Edits to a minibinder against a Blautia Rrf2 family transcriptional regulator

The target was an Rrf2 family transcriptional regulator from Blautia.

Target sequence: MQLKLTTDYAIRTVVYLATQSGITSVAEIGSKMGISENYLMKVLKALKDAGLVAGYQGKRGGYAISKKPEEISLWDIVEVMEGTTKINRCLEADEFCSRHGTQFCAMRKYYQGLQKQMEEYLSGITIDKVLEKEAVG

Starting binder sequence: GGPATEEEVVMATNELFNEVDNEYDAAMAENAAAVAARKGKGTTPEEEEAEKERITGKYMRKYGRRRSALRARLLQ

In silico complex, binder last:
Amino acid sequence: MQLKLTTDYAIRTVVYLATQSGITSVAEIGSKMGISENYLMKVLKALKDAGLVAGYQGKRGGYAISKKPEEISLWDIVEVMEGTTKINRCLEADEFCSRHGTQFCAMRKYYQGLQKQMEEYLSGITIDKVLEKEAVG
Amino acid sequence: GGPATEEEVVMATNELFNEVDNEYDAAMAENAAAVAARKGKGTTPEEEEAEKERITGKYMRKYGRRRSALRARLLQ
Repeated sequence: MQLKLTTDYAIRTVVYLATQSGITSVAEIGSKMGISENYLMKVLKALKDAGLVAGYQGKRGGYAISKKPEEISLWDIVEVMEGTTKINRCLEADEFCSRHGTQFCAMRKYYQGLQKQMEEYLSGITIDKVLEKEAVG
Repeated sequence: GGPATEEEVVMATNELFNEVDNEYDAAMAENAAAVAARKGKGTTPEEEEAEKERITGKYMRKYGRRRSALRARLLQ
């Protein structure tokens, strides 16, 4: 199981922007975080639409974080970037199971428990905590 | 004459990125308005998501092509 590449890029982008005191160019984000600038267009659009970053026009334009690092969790970013956050199909809102899984509900119960733990764990990790553990230049 | 400085390249690239991003925002807003006008008729959620991905891919490629052309011009 892996997060999408764009989710990893989004986390890198938010972490980097959180270390900056002002507006950061797309070229700088790309070079410092190892992200192609065309992928940054997708990433920054999603982050901007979610209110996690703000875009600025002009020669000195770019992006800046729009919430305090302690107000942004890893879960917030994962939810923005992933099409679904459910670890198994049967956890979606429609509760779909191709086996009509009422006879095997015990497995779904364990998936629900893991899902909840993952959501709680990632929601408890804010960007300021990430910065305390990582030297970001 | 002569090659642009790194700062000049960054500034020109920022302006290009913003130009293409503004076009992208407008295309996404136009799509959202079209979806809203249908009031849930005529497309599935899956088709709506695919269209958003198509628009996104279009503008990612547009920026990539224009950025490459701009850099080639400024650094030659």

All structures and binding outcomes described here were predicted by computation, and none was measured in an assay.

In round 1, the R67Y edit was swapped into the starting design and did not alter predicted binding. Binder R67, on helix 2, had formed a salt bridge with target E37, whereas tyrosine only packed against it, and binder Y63 also lost its hydrogen bond to E37. New contacts from helix 1 to target A27 and L44 may have compensated. The starting design remained the parent.

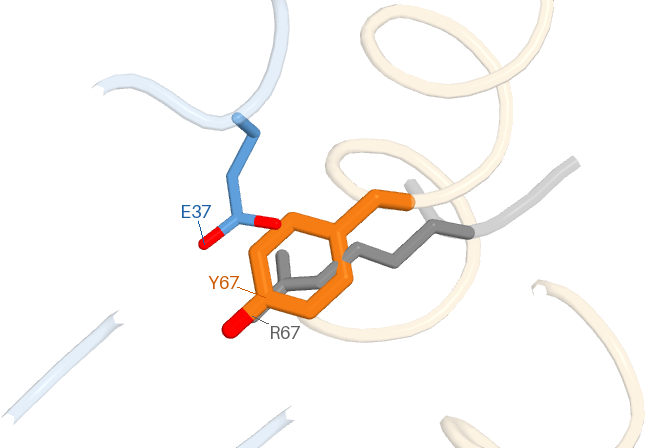
R67Y beside target E37, with the old side chain in gray, the new one in orange and target residues in blue. Only one of the repeated predictions is pictured each time, with dashes for its possible hydrogen bonds; the text counts only contacts that most of the models share.

In round 2, F17V+E53G sharply reduced predicted affinity, and the variant could not be placed reliably on the target. Binder F17, on helix 1, had rested against target V26, M41 and Y63, while binder E53, on helix 2, had paired with target K42. Either the smaller hydrophobic side chain or the missing charge could have been responsible.

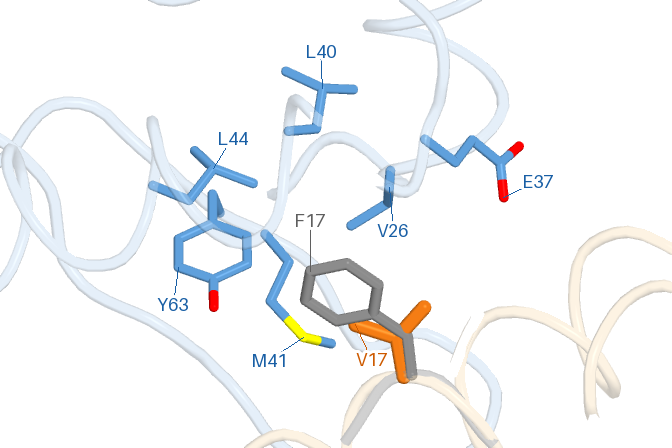
F17V, overlaid on the parent's pose, with target V26, E37, L40, M41, L44 and Y63.

In round 3, M11E+Y24F came out far ahead of the parent in the prediction. Both positions lay on helix 1. Binder M11 had packed against target K59 and R60, and glutamate kept only the K59 contact, though its charge plausibly suited this basic loop. Phenylalanine lay against target M41 and K45 as tyrosine had, so the hydroxyl appeared dispensable. The gain could not be assigned to either edit, and both were carried into the new parent.

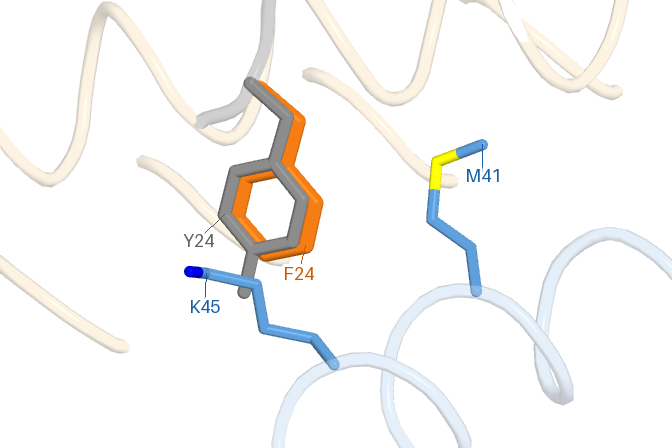
Y24F with target M41 and K45.

Round 4 concerned G64L, with which predicted binding worsened greatly and no dependable complex emerged. Binder G64, on helix 2, had only grazed target N38. Glycine lacks a side chain and lets neighbouring surfaces approach closely, so leucine may have been too bulky for the space.

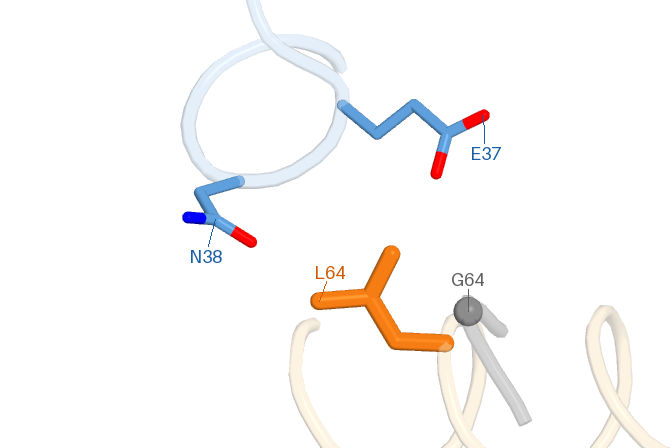
G64L with target E37 and N38.

In round 5, the complex bearing Y63T was predicted to be much looser than the parent's, and its arrangement was uncertain. Binder Y63, on helix 2, had hydrogen-bonded to target E37 and packed against E37, N38 and M41. Threonine retained a hydroxyl but probably had neither the reach for that bond nor the surface to replace the ring.

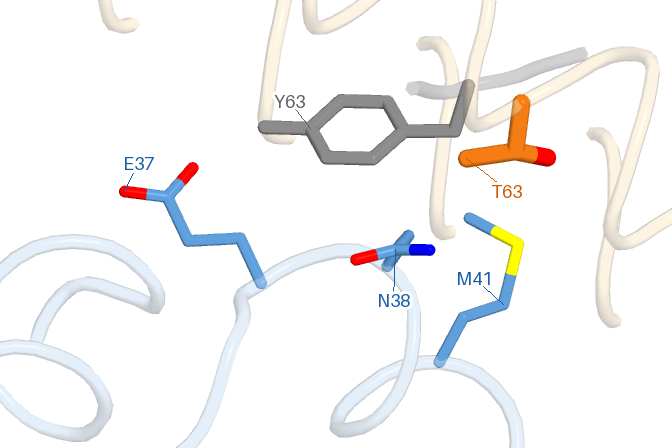
Y63T, superposed on the parent's pose, with target E37, N38 and M41.

In round 6, introducing M28Y+M60T severely impaired modelled binding, leaving no credible binding mode. Binder M28, on helix 1, had touched target K45, and binder M60, on helix 2, had lain across target N38, Y39 and K42. A rigid ring and a short, branched side chain might each fit poorly where flexible methionine had sat, but their effects were not separated.

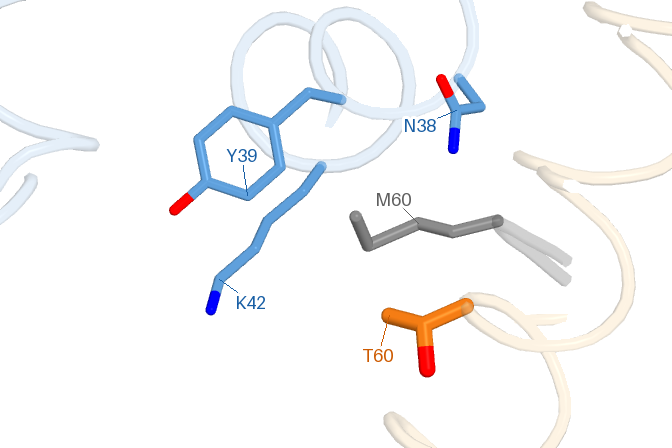
M60T, placed on the parent's pose, with target N38, Y39 and K42.

In round 7, R67L reduced predicted affinity. Leucine still packed against target E37 but could not form a salt bridge, although binder R71 made one instead. Binder Y63 lost its hydrogen bond to E37 and its contact with target N38, and binder M28 came away from target K45. Tyrosine had also given up the salt bridge, without penalty in an earlier parent, so charge alone seemed an incomplete explanation; the additional packing losses may have mattered.

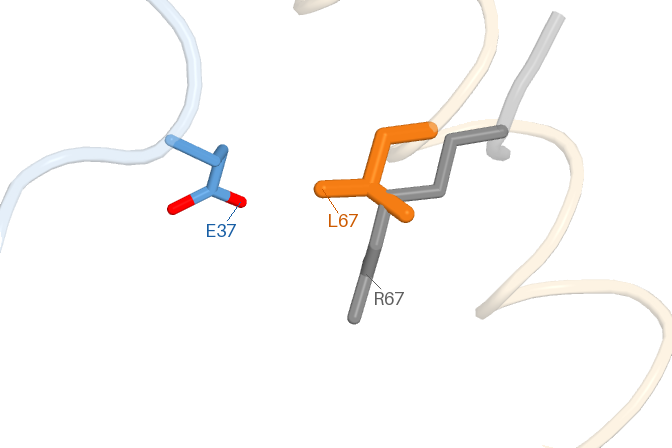
R67L beside target E37.

In round 8, M60N fell far behind the parent in the prediction, with no well-defined complex. This time binder M60 was changed alone. Asparagine is shorter and more polar than methionine and presumably could not cover target N38, Y39 and K42, a reading also compatible with the earlier threonine variant.

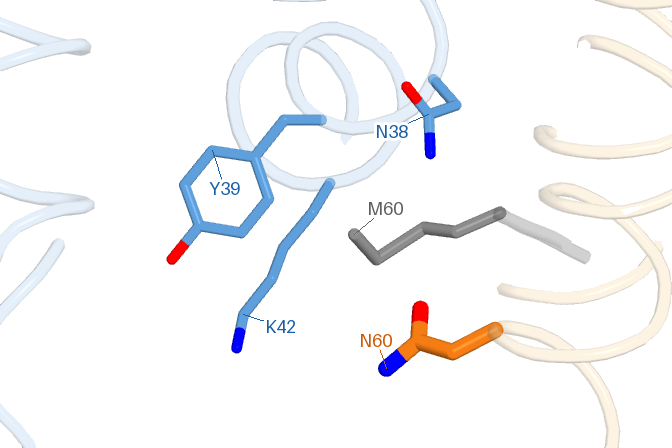
M60N, overlaid on the parent's pose, with target N38, Y39 and K42.

Round 9 examined E15V, which greatly weakened predicted binding and left the binder's position unresolved. Binder E15, on helix 1, had packed against target K59 without forming a salt bridge. That modest contact did not readily explain so large a loss. Removal of negative charge near a basic loop, or the poor helix propensity of valine, may have contributed.

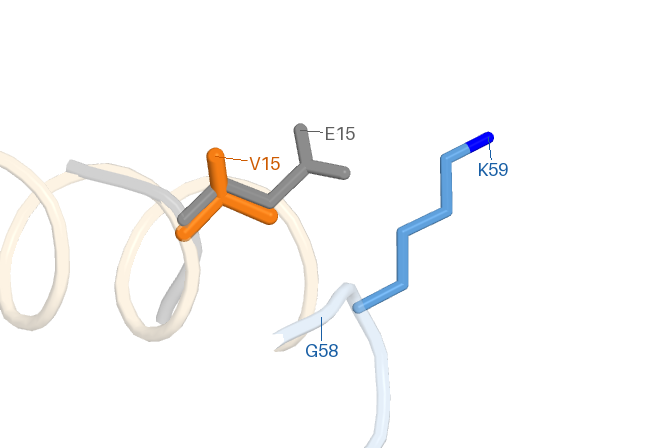
E15V, superposed on the parent's pose, with target G58 and K59.

In round 10, the complex with E11M+F24L was predicted to be looser than the parent's. The restored methionine at binder position 11 touched target R60, whereas glutamate had touched K59. Leucine at position 24 still met target M41 and K45, though without a flat aromatic face. Either change could have accounted for the decline.

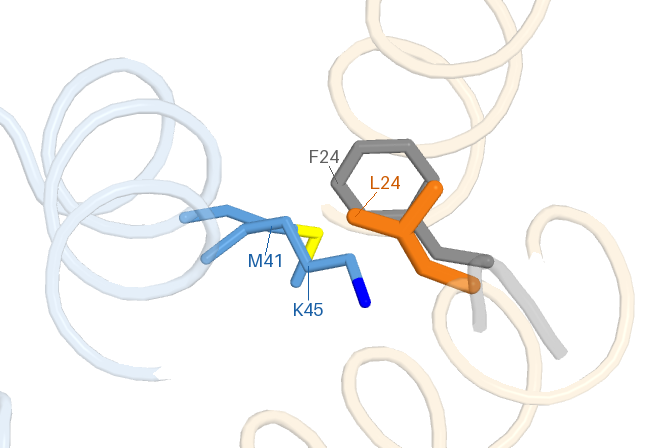
F24L with target M41 and K45.

In round 11, swapping in E11Q+V20F strongly impaired predicted binding, and no trustworthy placement was found. Glutamine removed the charge of binder E11, which had lain beside target K59. Binder V20, on helix 1, had packed against target M41, already flanked by binder F17, F24 and Y63, so another ring may have caused crowding. Neither explanation was tested alone.

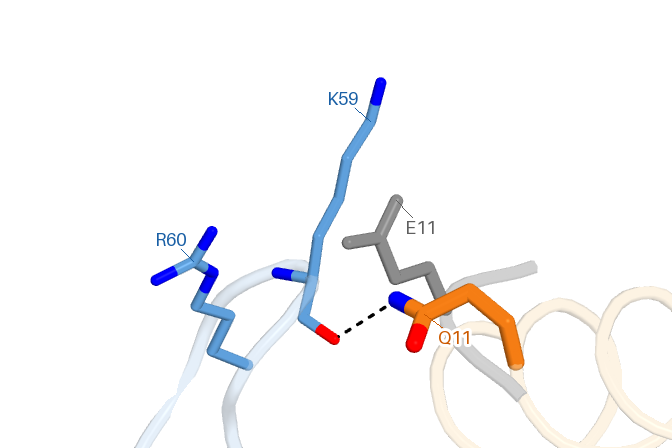
E11Q with target K59 and R60.

In round 12, Y63S greatly lowered predicted affinity and gave no settled binding mode. Like threonine, serine offered a hydroxyl close to the backbone in place of one at the tip of a ring. Together, these variants suggested that binder Y63 was needed for its reach and its packing against target E37, N38 and M41.

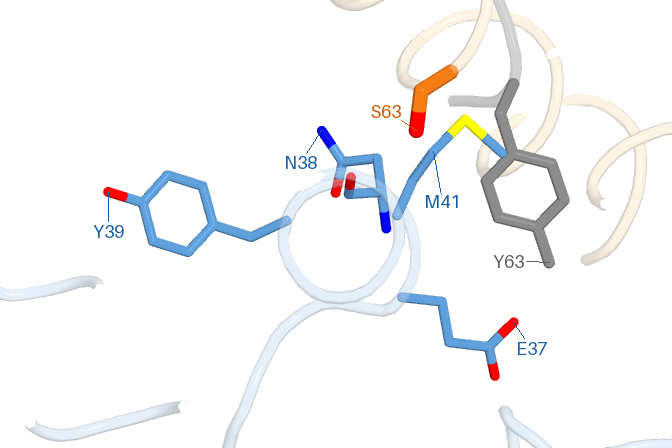
Y63S, placed on the parent's pose, with target E37, N38, Y39 and M41.

In round 13, F17L was predicted to trail the parent by a wide margin, with no reliable docking arrangement. Leucine preserved the hydrophobic character of binder F17, but this was evidently insufficient. The patch formed by target V26, M41 and Y63 seemed to require the size or flat shape of the ring, consistent with the earlier valine variant.

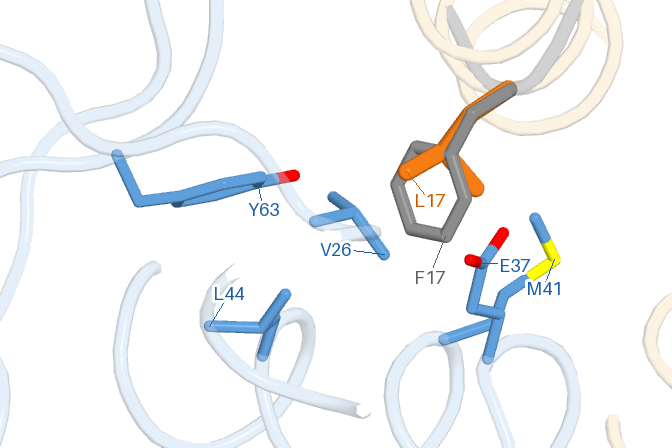
F17L, overlaid on the parent's pose, with target V26, E37, M41, L44 and Y63.

Round 14 combined N14S+F17K, and computed binding deteriorated sharply, leaving the complex ill-defined. Binder N14, on helix 1, had hydrogen-bonded to the backbone of the target loop around G61, which the shorter serine might not reach. Lysine put a charge where binder F17 had met a largely nonpolar patch. Since even leucine had been poorly tolerated there, the result said little about N14 itself.

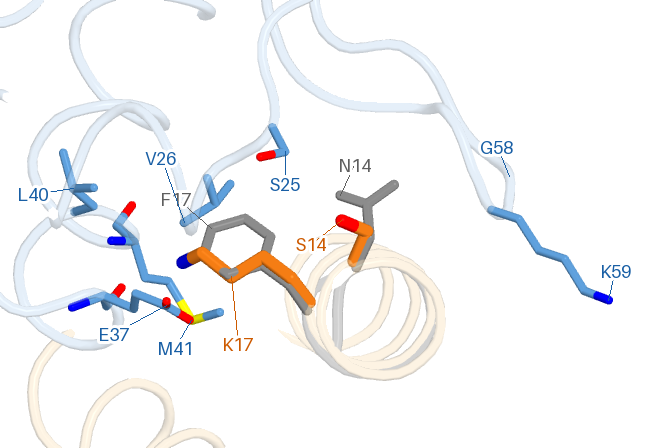
N14S+F17K, superposed on the parent's pose, with target S25, V26, E37, L40, M41, G58 and K59.

In round 15, the complex bearing D21R was expected to be far looser than the parent's and could not be modelled convincingly. Binder D21, on helix 1, had formed a salt bridge with target K48. Arginine reversed that charge and would probably have been repelled by both K48 and the nearby target K45.

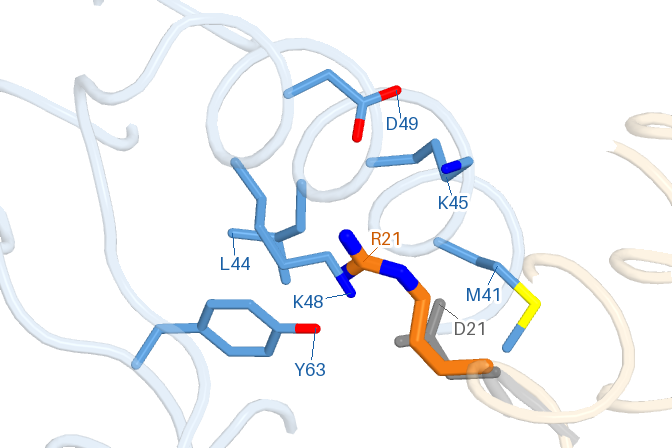
D21R, placed on the parent's pose, with target M41, L44, K45, K48, D49 and Y63.

In round 16, E11Q+M60E badly impaired predicted binding, and the binder found no stable placement. Binder position 11 again lost its charge beside target K59, while glutamate replaced the methionine lying across target N38, Y39 and K42. Any attraction to K42 did not rescue the variant. The result fitted a need for nonpolar packing at binder position 60, although E11Q could also have contributed.

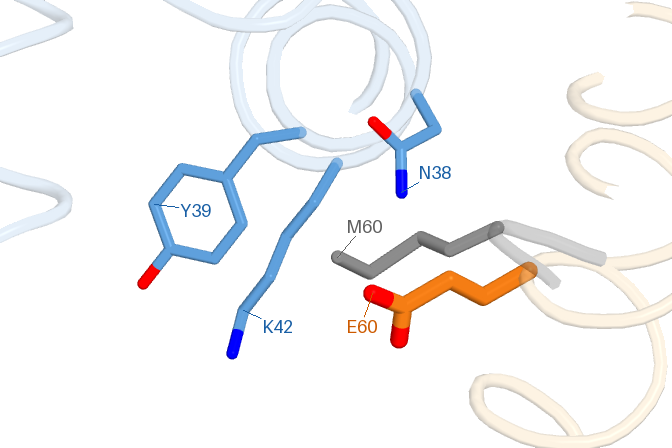
M60E, overlaid on the parent's pose, with target N38, Y39 and K42.

In round 17, D21M enhanced predicted affinity. The salt bridge from binder D21 to target K48 gave way to methionine packing against target M41, L44, K45 and K48, and binder F17 gained contacts with target L40 and L44. Lysine has a long hydrocarbon stem, so a lysine-rich surface can accommodate a nonpolar partner. The added packing apparently outweighed both the lost salt bridge and a new like-charge approach between binder D25 and target D49. This variant became the parent.

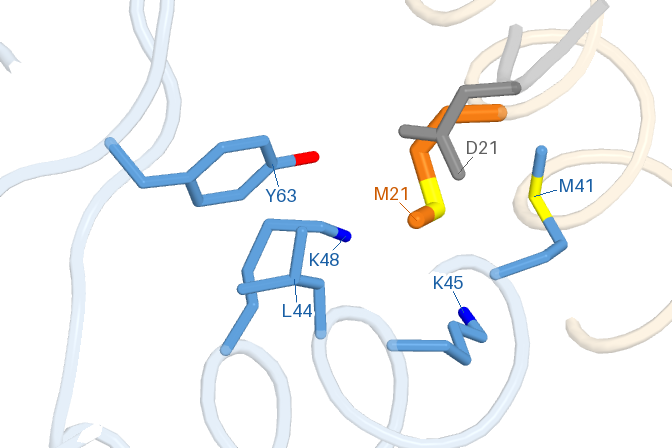
D21M with target M41, L44, K45, K48 and Y63.

In round 18, M21P came out far behind the parent in the prediction, and its position on the target was unclear. Proline lacks the reach with which binder M21 had covered target M41, L44, K45 and K48. It also cannot donate a backbone hydrogen bond, and so may have distorted helix 1 in the middle of the interface.

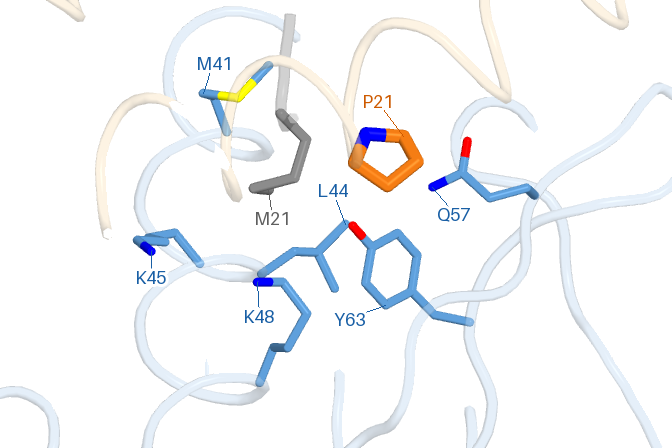
M21P, superposed on the parent's pose, with target M41, L44, K45, K48, Q57 and Y63.

Round 19 concerned F24I, with which predicted binding worsened greatly. Isoleucine still touched target M41 and K45, but binder M21 lost its contacts with target L44 and K48, and binder M28 lost K45. The ring of F24 therefore seemed to support the packing of its neighbours, an interpretation also compatible with the weaker leucine variant.

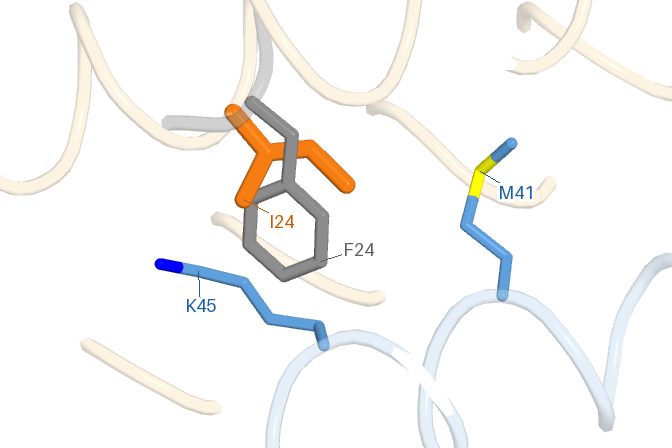
F24I with target M41 and K45.

The best design overall came from round 17 and carried M11E+D21M+Y24F. It was predicted to bind far better than the starting design, and its interface was modelled with confidence.

Final binder sequence: GGPATEEEVVEATNELFNEVMNEFDAAMAENAAAVAARKGKGTTPEEEEAEKERITGKYMRKYGRRRSALRARLLQ

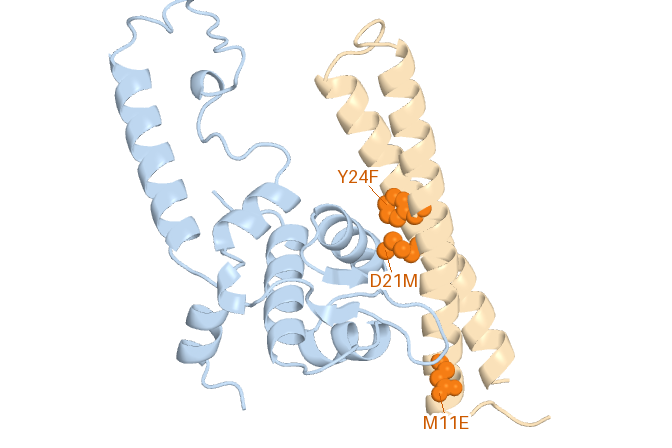
The whole final complex, with the target in pale blue, the binder in pale orange and side chains differing from the start as orange spheres.

Overall, the predictions favored a nonpolar core around target M41. On binder helix 1, this meant phenylalanine at 17 against target V26, L40, M41, L44 and Y63, methionine at 21 reaching target L44, K45 and K48, and an aromatic ring at 24 over target M41 and K45. On binder helix 2, they favored methionine at 60 across target N38, Y39 and K42, tyrosine at 63 reaching target E37, and glycine at 64. Binder position 67 accepted tyrosine as well as arginine, while leucine fared worse.

Around this core, the preferred design placed binder E11 and E15 beside target K59, although the benefit of E11 was never isolated. It also kept hydrogen bonds from binder N14 to the target loop backbone and from binder N22 to target Q57, with salt bridges from binder D25 to target K45 and K48 and from binder E53 to target K42; none of these was tested alone. The predictions argued against replacing the binder's rings at 17, 24 and 63 with smaller side chains, and against a short polar residue at 60, bulk at 64, valine at 15, and positive charge or proline at 21.